# Nanobody variants against a SnoaL-like domain-containing protein

The target was a SnoaL-like domain-containing protein from Actinomycetes.

Target sequence: MTTPLGQVQAFYTAARSADAVGLAKLLHPGFEAHTAPGMPCGAGGAFHGPDEALGRIWGAVYQEFETVPYPETWQETSDGTFVVTGHYRGTARSTGRAYEAEFVHLWRVADDKLSWLHQYTDTTRWNEALTPIERV

Starting nanobody sequence: QVQLVESGGGMVQPGGSLRLSCAASGFTVNDYWMSWVRRAPGKGPEWVSYIFPNSDTPIYADSVKGRFTISRDNAKNTLYLQMNSLKPEDTALYYCARLGWDGGNFNIYWGQGTQVTVSS

Folding the sequences together gives this model.
Amino acid sequence: MTTPLGQVQAFYTAARSADAVGLAKLLHPGFEAHTAPGMPCGAGGAFHGPDEALGRIWGAVYQEFETVPYPETWQETSDGTFVVTGHYRGTARSTGRAYEAEFVHLWRVADDKLSWLHQYTDTTRWNEALTPIERV
Amino acid sequence: QVQLVESGGGMVQPGGSLRLSCAASGFTVNDYWMSWVRRAPGKGPEWVSYIFPNSDTPIYADSVKGRFTISRDNAKNTLYLQMNSLKPEDTALYYCARLGWDGGNFNIYWGQGTQVTVSS
């Protein structure tokens, strides 16, 4: 038995276990994603369809970061948008720097699939992690 | 008609290397999410590596990082898996997979698999 909230929760389960196939199965064929414009790795902006989003957002991010989104609060608006707040915690692979970045994810569900994502996150934390600590 | 044909498997001693190939027909490899998947005896599928459409950003399972390399040759429409420093636990049937949406449904197309056996 599948619920809209259950589909949103399943996203975080798939992301935590790096289950890219499970993540892909959650996406509506008309999936639209909007991520914070300041995201590194070309992962900021608007992405149309699940293939573009999987490659340009999650593929690019996981190549550069070992990271997990930890959901902390859950809300639903009267028009059916799910609001999830939390923190990404992980490390940038190229520098070994640990980081923590707050996020807000807005989700919509259609036909028992995730149909829309809008991400807000502290992109300064993301970009700082990719910058080596300078040694003098 | 989507077709995937794996080759390059065989028997190898620990520490050895193999290169798997997946010849694709009926579609363009660069346009699809492609993966290598392995099934060890008595175990479920393990998604070993991914390469995304129009991207040079491969992803690897932790168990193979630093040892395996996924790549594609768009001119030959072929996907590769270079496997170095092989271990007995890498023994499995290795499948090439194409993933994506056809007609509004997410589909996975599999090849027949190629056997890799690592033993002394």

Every structure and binding outcome described here was computed, and none was measured in an experiment.

Round 1. The mutation P58A (numbered sequentially along the chain) replaced a proline in the binder's CDR2 that only grazed target Q63. Predicted affinity was essentially unchanged, and the starting design was kept. A58 made no consistent contact with the target. Elsewhere, binder W33 lost its contact with target V21 and binder F52 its contact with target L54, at no evident cost.

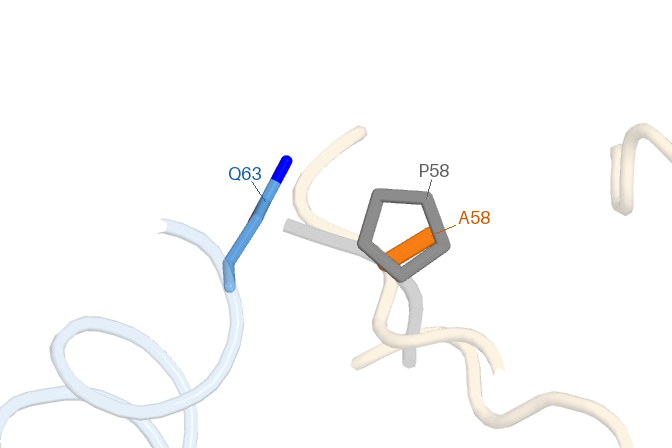
P58A is shown beside target Q63, with the old side chain in gray, the new one in orange and the target in blue. Here and below, any dashes link polar atoms that lie close in one sampled model; the description keeps to bonds found in a majority of the models.

Round 2. T57I changed the neighboring CDR2 residue, a threonine that rested against target Q63. The variant was level with the starting design by the score and was not carried forward. I57 found no lasting partner on the target, and binder W33 again lost touch with target V21. A more hydrophobic side chain here was apparently not enough by itself.

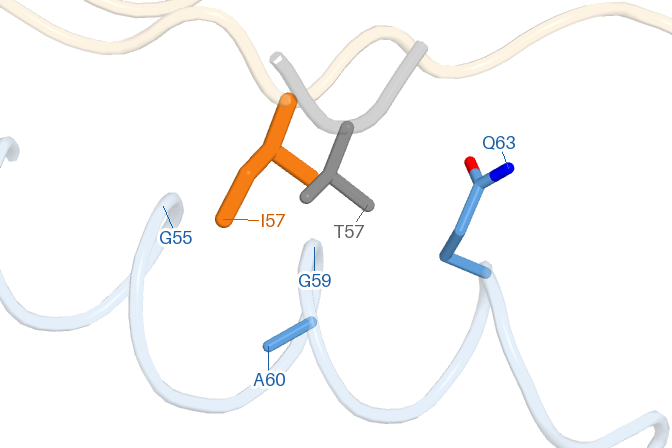
T57I is shown with target G55, G59, A60 and Q63.

Round 3. W101L put leucine in place of a CDR3 tryptophan that lay against target A24, P29, P50, D51 and L54. Predicted affinity decreased, so the tryptophan stayed. The variant could not be placed reliably on the target. Leucine is also hydrophobic, but it probably could not cover the broad patch spanned by the flat indole ring.

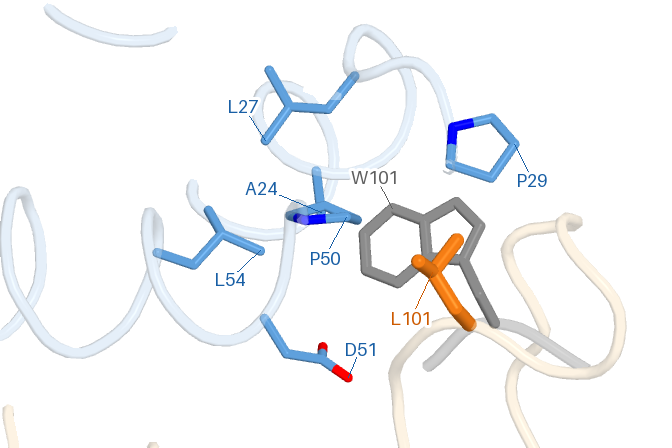
W101L is laid onto the earlier design's pose among target A24, L27, P29, P50, D51 and L54.

Round 4. P53A exchanged a CDR2 proline that touched target D51 for alanine. The result was a predicted loss against the starting design, which remained the best design so far. The modelled complex was too uncertain for its contacts to explain why. Proline restricts the backbone, and this version of the loop may have depended on that restraint.

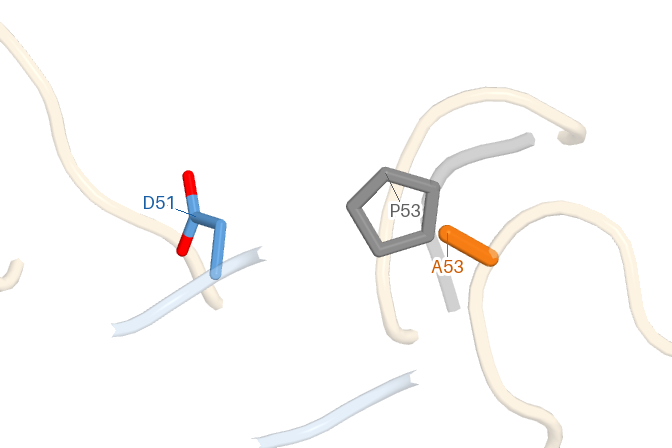
P53A is shown next to target D51.

Round 5. T57I+P58A combined two CDR2 mutations, at the threonine that leaned on target Q63 and the proline that skimmed it. Predicted affinity increased greatly, and the pair became the best design so far. I57 now packed against target G59 and A60, while A58 made a backbone hydrogen bond to target Q63. Neither mutation had helped alone, so the gain belonged to the combination. Replacing proline frees a backbone NH and relaxes the chain, which plausibly let the hydrogen bond form as isoleucine settled over the small residues of the target helix.

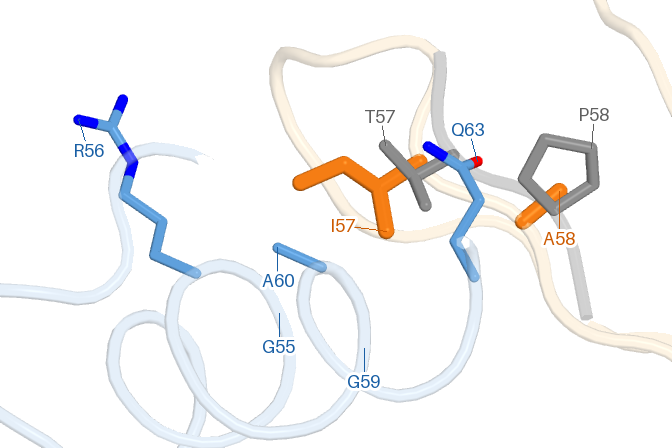
T57I+P58A is shown with target G55, R56, G59, A60 and Q63.

Round 6. W33M+F52L replaced two aromatic residues of the new best design. W33 in CDR1 had covered target A20, V21, A24 and L54, and F52 in CDR2 had covered target L54, G55 and G59. The variant was far inferior by the score and was set aside. No dependable binding geometry emerged. Broad rings probably suit this surface of small and aliphatic residues, although the cost could not be divided between the two mutations.

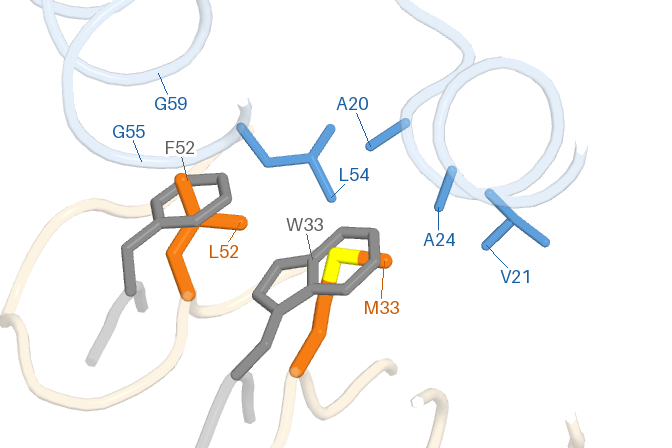
W33M+F52L is shown with target A20, V21, A24, L54, G55 and G59.

Round 7. I57S placed serine where the binder's isoleucine had met target G59 and A60. It was predicted to diminish binding sharply, and I57 was retained. S57 made only glancing contact with target Q63. Glycine and alanine leave a helix surface open to close nonpolar packing, which a short, polar side chain was probably unable to supply.

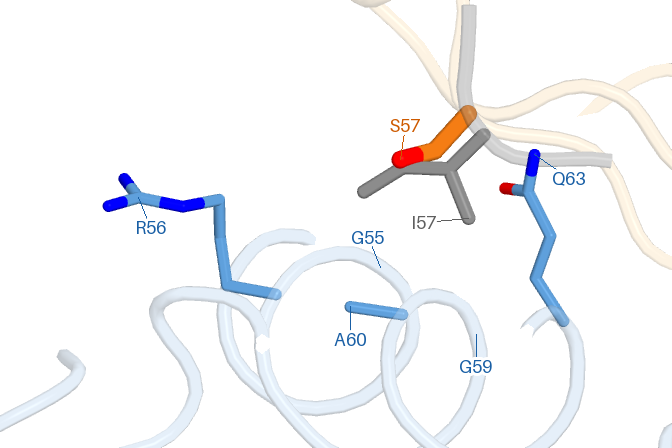
I57S is shown alongside target G55, R56, G59, A60 and Q63.

Round 8. Y50L+F52Q altered two CDR2 residues, the tyrosine lying on target A20 and V21 and the phenylalanine lying on target L54, G55 and G59. A large predicted loss followed, and neither mutation was kept. The binder's position on the target became uncertain. Removing both rings, and putting an amide against a nonpolar patch, may have undermined the packing, but neither mutation was tested alone.

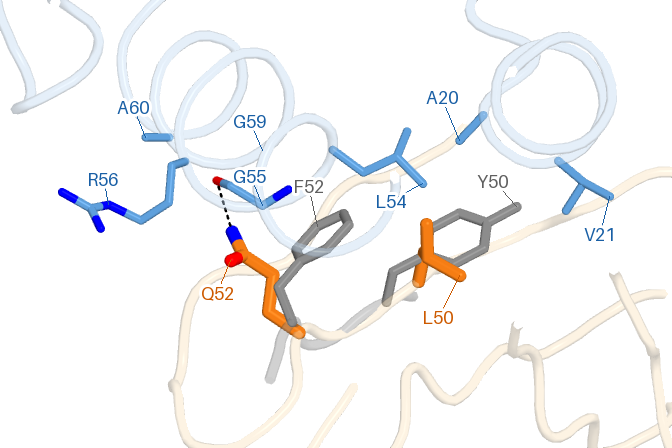
Y50L+F52Q is shown with target A20, V21, L54, G55, R56, G59 and A60.

Round 9. Y50R changed only the binder tyrosine that contacted target A20 and V21. Predicted affinity decreased steeply, leaving the best design so far as it was. There was no trustworthy model of the new complex. Arginine would bring a charge to two nonpolar side chains that cannot compensate for its lost hydration, a likely reason for the outcome.

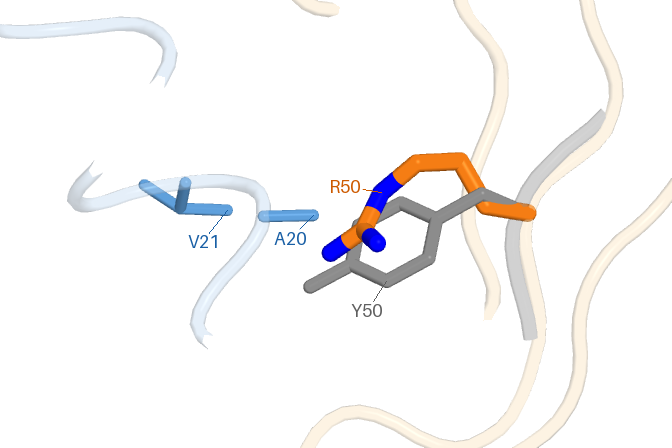
Y50R is laid onto the earlier design's pose beside target A20 and V21.

Round 10. I57Q substituted glutamine for the CDR2 isoleucine that sat over target G59 and A60. By the score, the variant was far inferior to the best design so far, and it was dropped. Its placement was too doubtful to assign contacts. Glutamine has more reach than serine, so the two results together suggested that this position needed nonpolar character as well as length.

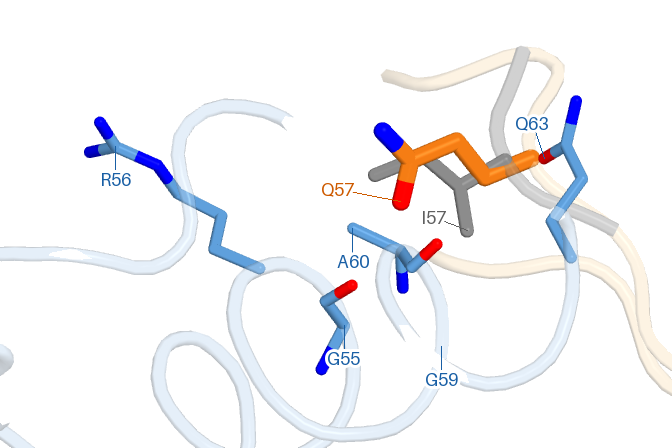
I57Q is shown near target G55, R56, G59, A60 and Q63.

Round 11. D56G+W101P changed a CDR2 aspartate that brushed target Q63 and the CDR3 tryptophan that spanned target A24, P29, P50, D51 and L54. The pair was predicted to diminish binding greatly and was not adopted. No clear bound arrangement was found. Losing the tryptophan was the likelier cause, given round 3, though glycine and proline could each have disturbed their loops and the effects were not separated.

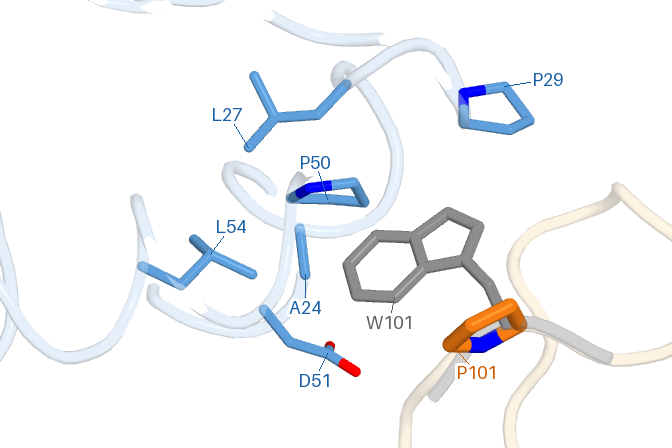
W101P is shown among target A24, L27, P29, P50, D51 and L54.

Round 12. I57V shortened by one carbon the binder side chain that packed against target G59 and A60. This brought a large predicted loss, so isoleucine stayed. V57 still touched target G59 but no longer reached A60. The backbone hydrogen bond from binder A58 to target Q63 also disappeared, as did the contact between binder W101 and target L54. The extra carbon seemed to help seat the binder, with effects beyond its immediate neighbors.

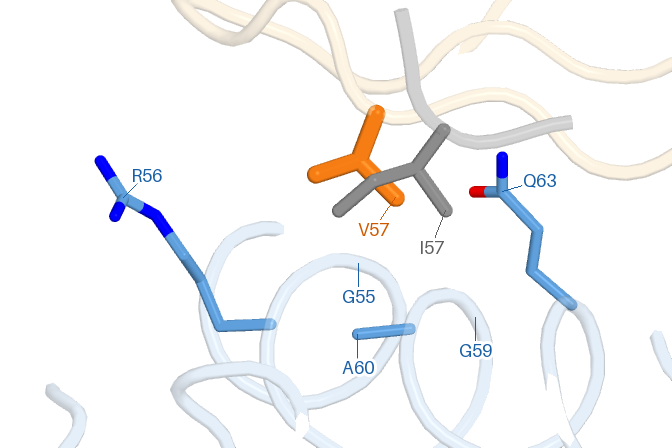
I57V is shown with target G55, R56, G59, A60 and Q63.

Round 13. F106V replaced a CDR3 phenylalanine that rested on target A24 and K25. Predicted affinity decreased markedly, and the mutation was discarded. The prediction did not settle on a reliable complex. A phenyl ring can lie across an alanine methyl group and the hydrocarbon stem of a lysine, whereas valine was probably too short to do so.

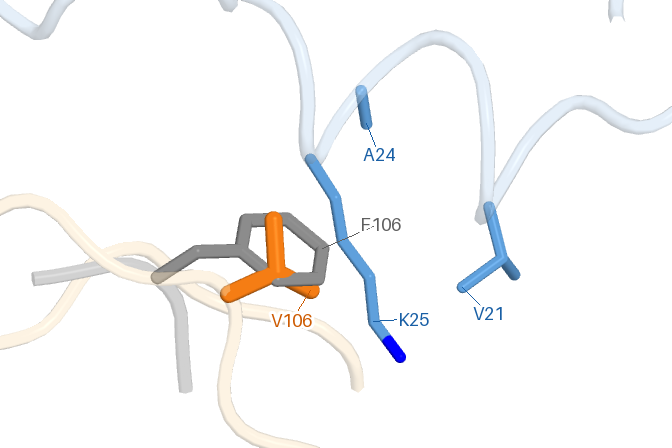
F106V is shown beside target V21, A24 and K25.

Round 14. W101M put methionine at the CDR3 position where tryptophan touched target A24, P29, P50, D51 and L54. The variant was much inferior by the score, and W101 was retained. Its contacts could not be read with confidence. As with leucine, hydrophobicity alone appeared insufficient, pointing to a need for the width and rigidity of the indole.

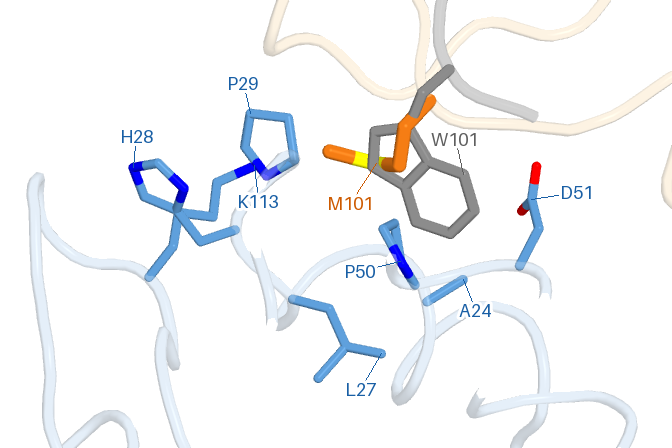
W101M is shown with target A24, L27, H28, P29, P50, D51 and K113.

Round 15. Y50H+F106Y swapped two binder rings for other rings, at the tyrosine on target A20 and V21 and the phenylalanine on target A24 and K25. The outcome was a large predicted loss, and both original residues were kept. H50 reached target A20 but no longer V21, while Y106 preserved the contacts with target A24 and K25. This hinted that the smaller, more polar histidine was responsible, although a cost from the added hydroxyl at binder position 106 could not be excluded.

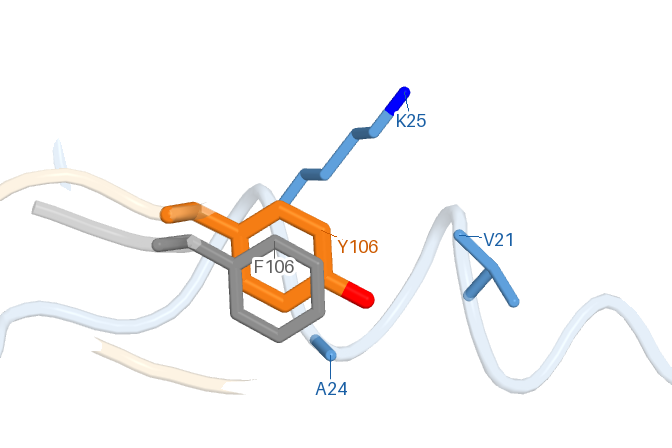
F106Y is shown with target V21, A24 and K25.

Round 16. S55T added a methyl group to a CDR2 serine that had no persistent contact with the target. It was predicted to boost binding and was carried forward into the best design so far. T55 packed against target R56. Threonine keeps the hydroxyl of serine, and its extra carbon probably supplied a little surface for the long arginine side chain to rest on.

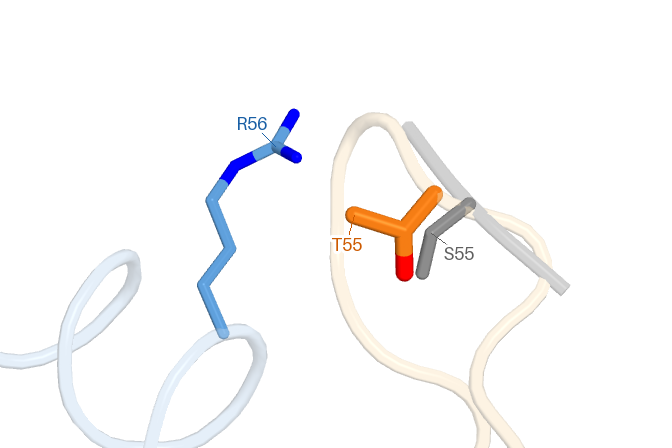
S55T is shown next to target R56.

Round 17. P53A again replaced the CDR2 proline that contacted target D51, this time in a binder carrying T55, I57 and A58. The variant was superior by the score and was kept. A53 maintained the contact with target D51, and binder F106 gained one with target V21. The same mutation had given a predicted loss in round 4, so its effect depended on the surrounding loop. Perhaps the added CDR2 contacts made the restraint of proline unnecessary, leaving alanine to permit a small adjustment in fit.

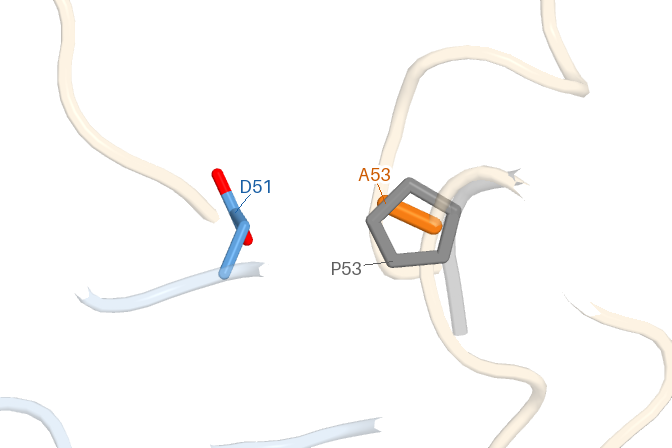
P53A is shown beside target D51.

The best design overall was P53A+S55T+T57I+P58A, which was far superior to the starting design by the score and had a confidently predicted interface.

Final nanobody sequence: QVQLVESGGGMVQPGGSLRLSCAASGFTVNDYWMSWVRRAPGKGPEWVSYIFANTDIAIYADSVKGRFTISRDNAKNTLYLQMNSLKPEDTALYYCARLGWDGGNFNIYWGQGTQVTVSS

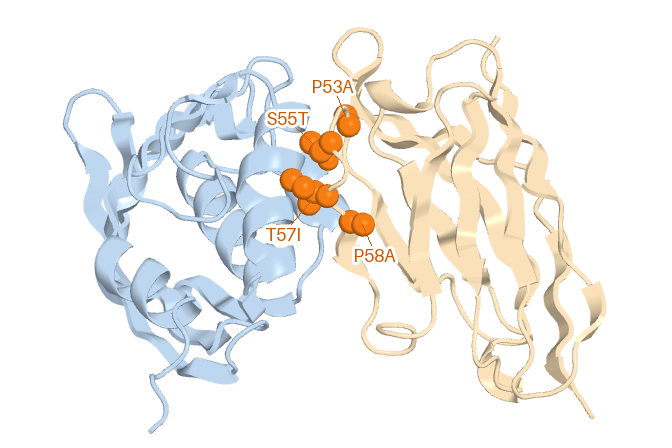
The whole final complex is shown with the target in pale blue, the binder in pale orange and the side chains that differ from the start as orange spheres.

The predictions favored broad aromatic side chains against a largely helical target surface rich in small and nonpolar residues. Binder W101 covered target A24, P29, P50, D51 and L54, binder Y50 covered target A20 and V21, and binder F106 covered target V21, A24 and K25. Single mutations supported keeping each of these rings. Binder W33 and F52 extended the packing across the target from A20 and V21 to L54, G55 and G59, although the evidence for them came only from paired mutations. Binder W47 on target V21 and binder I59 on target Y62 were never varied, nor was binder K65, which remained near the like charge of target R93.

In CDR2, the predictions favored isoleucine at 57 against target G59 and A60, together with alanine at 58 and its backbone hydrogen bond to target Q63. They also favored threonine at 55 against target R56, with which binder N54 made a backbone hydrogen bond in the final model. Alanine at binder position 53 was preferred only with the other three mutations in place.

The changes to avoid, by these predictions, were aliphatic replacements for binder W101 or F106, arginine at binder position 50, and a shorter or polar side chain at binder position 57. The favored CDR2 residues were best treated as a set, since mutations that were neutral or unfavorable alone gave predicted gains in combination.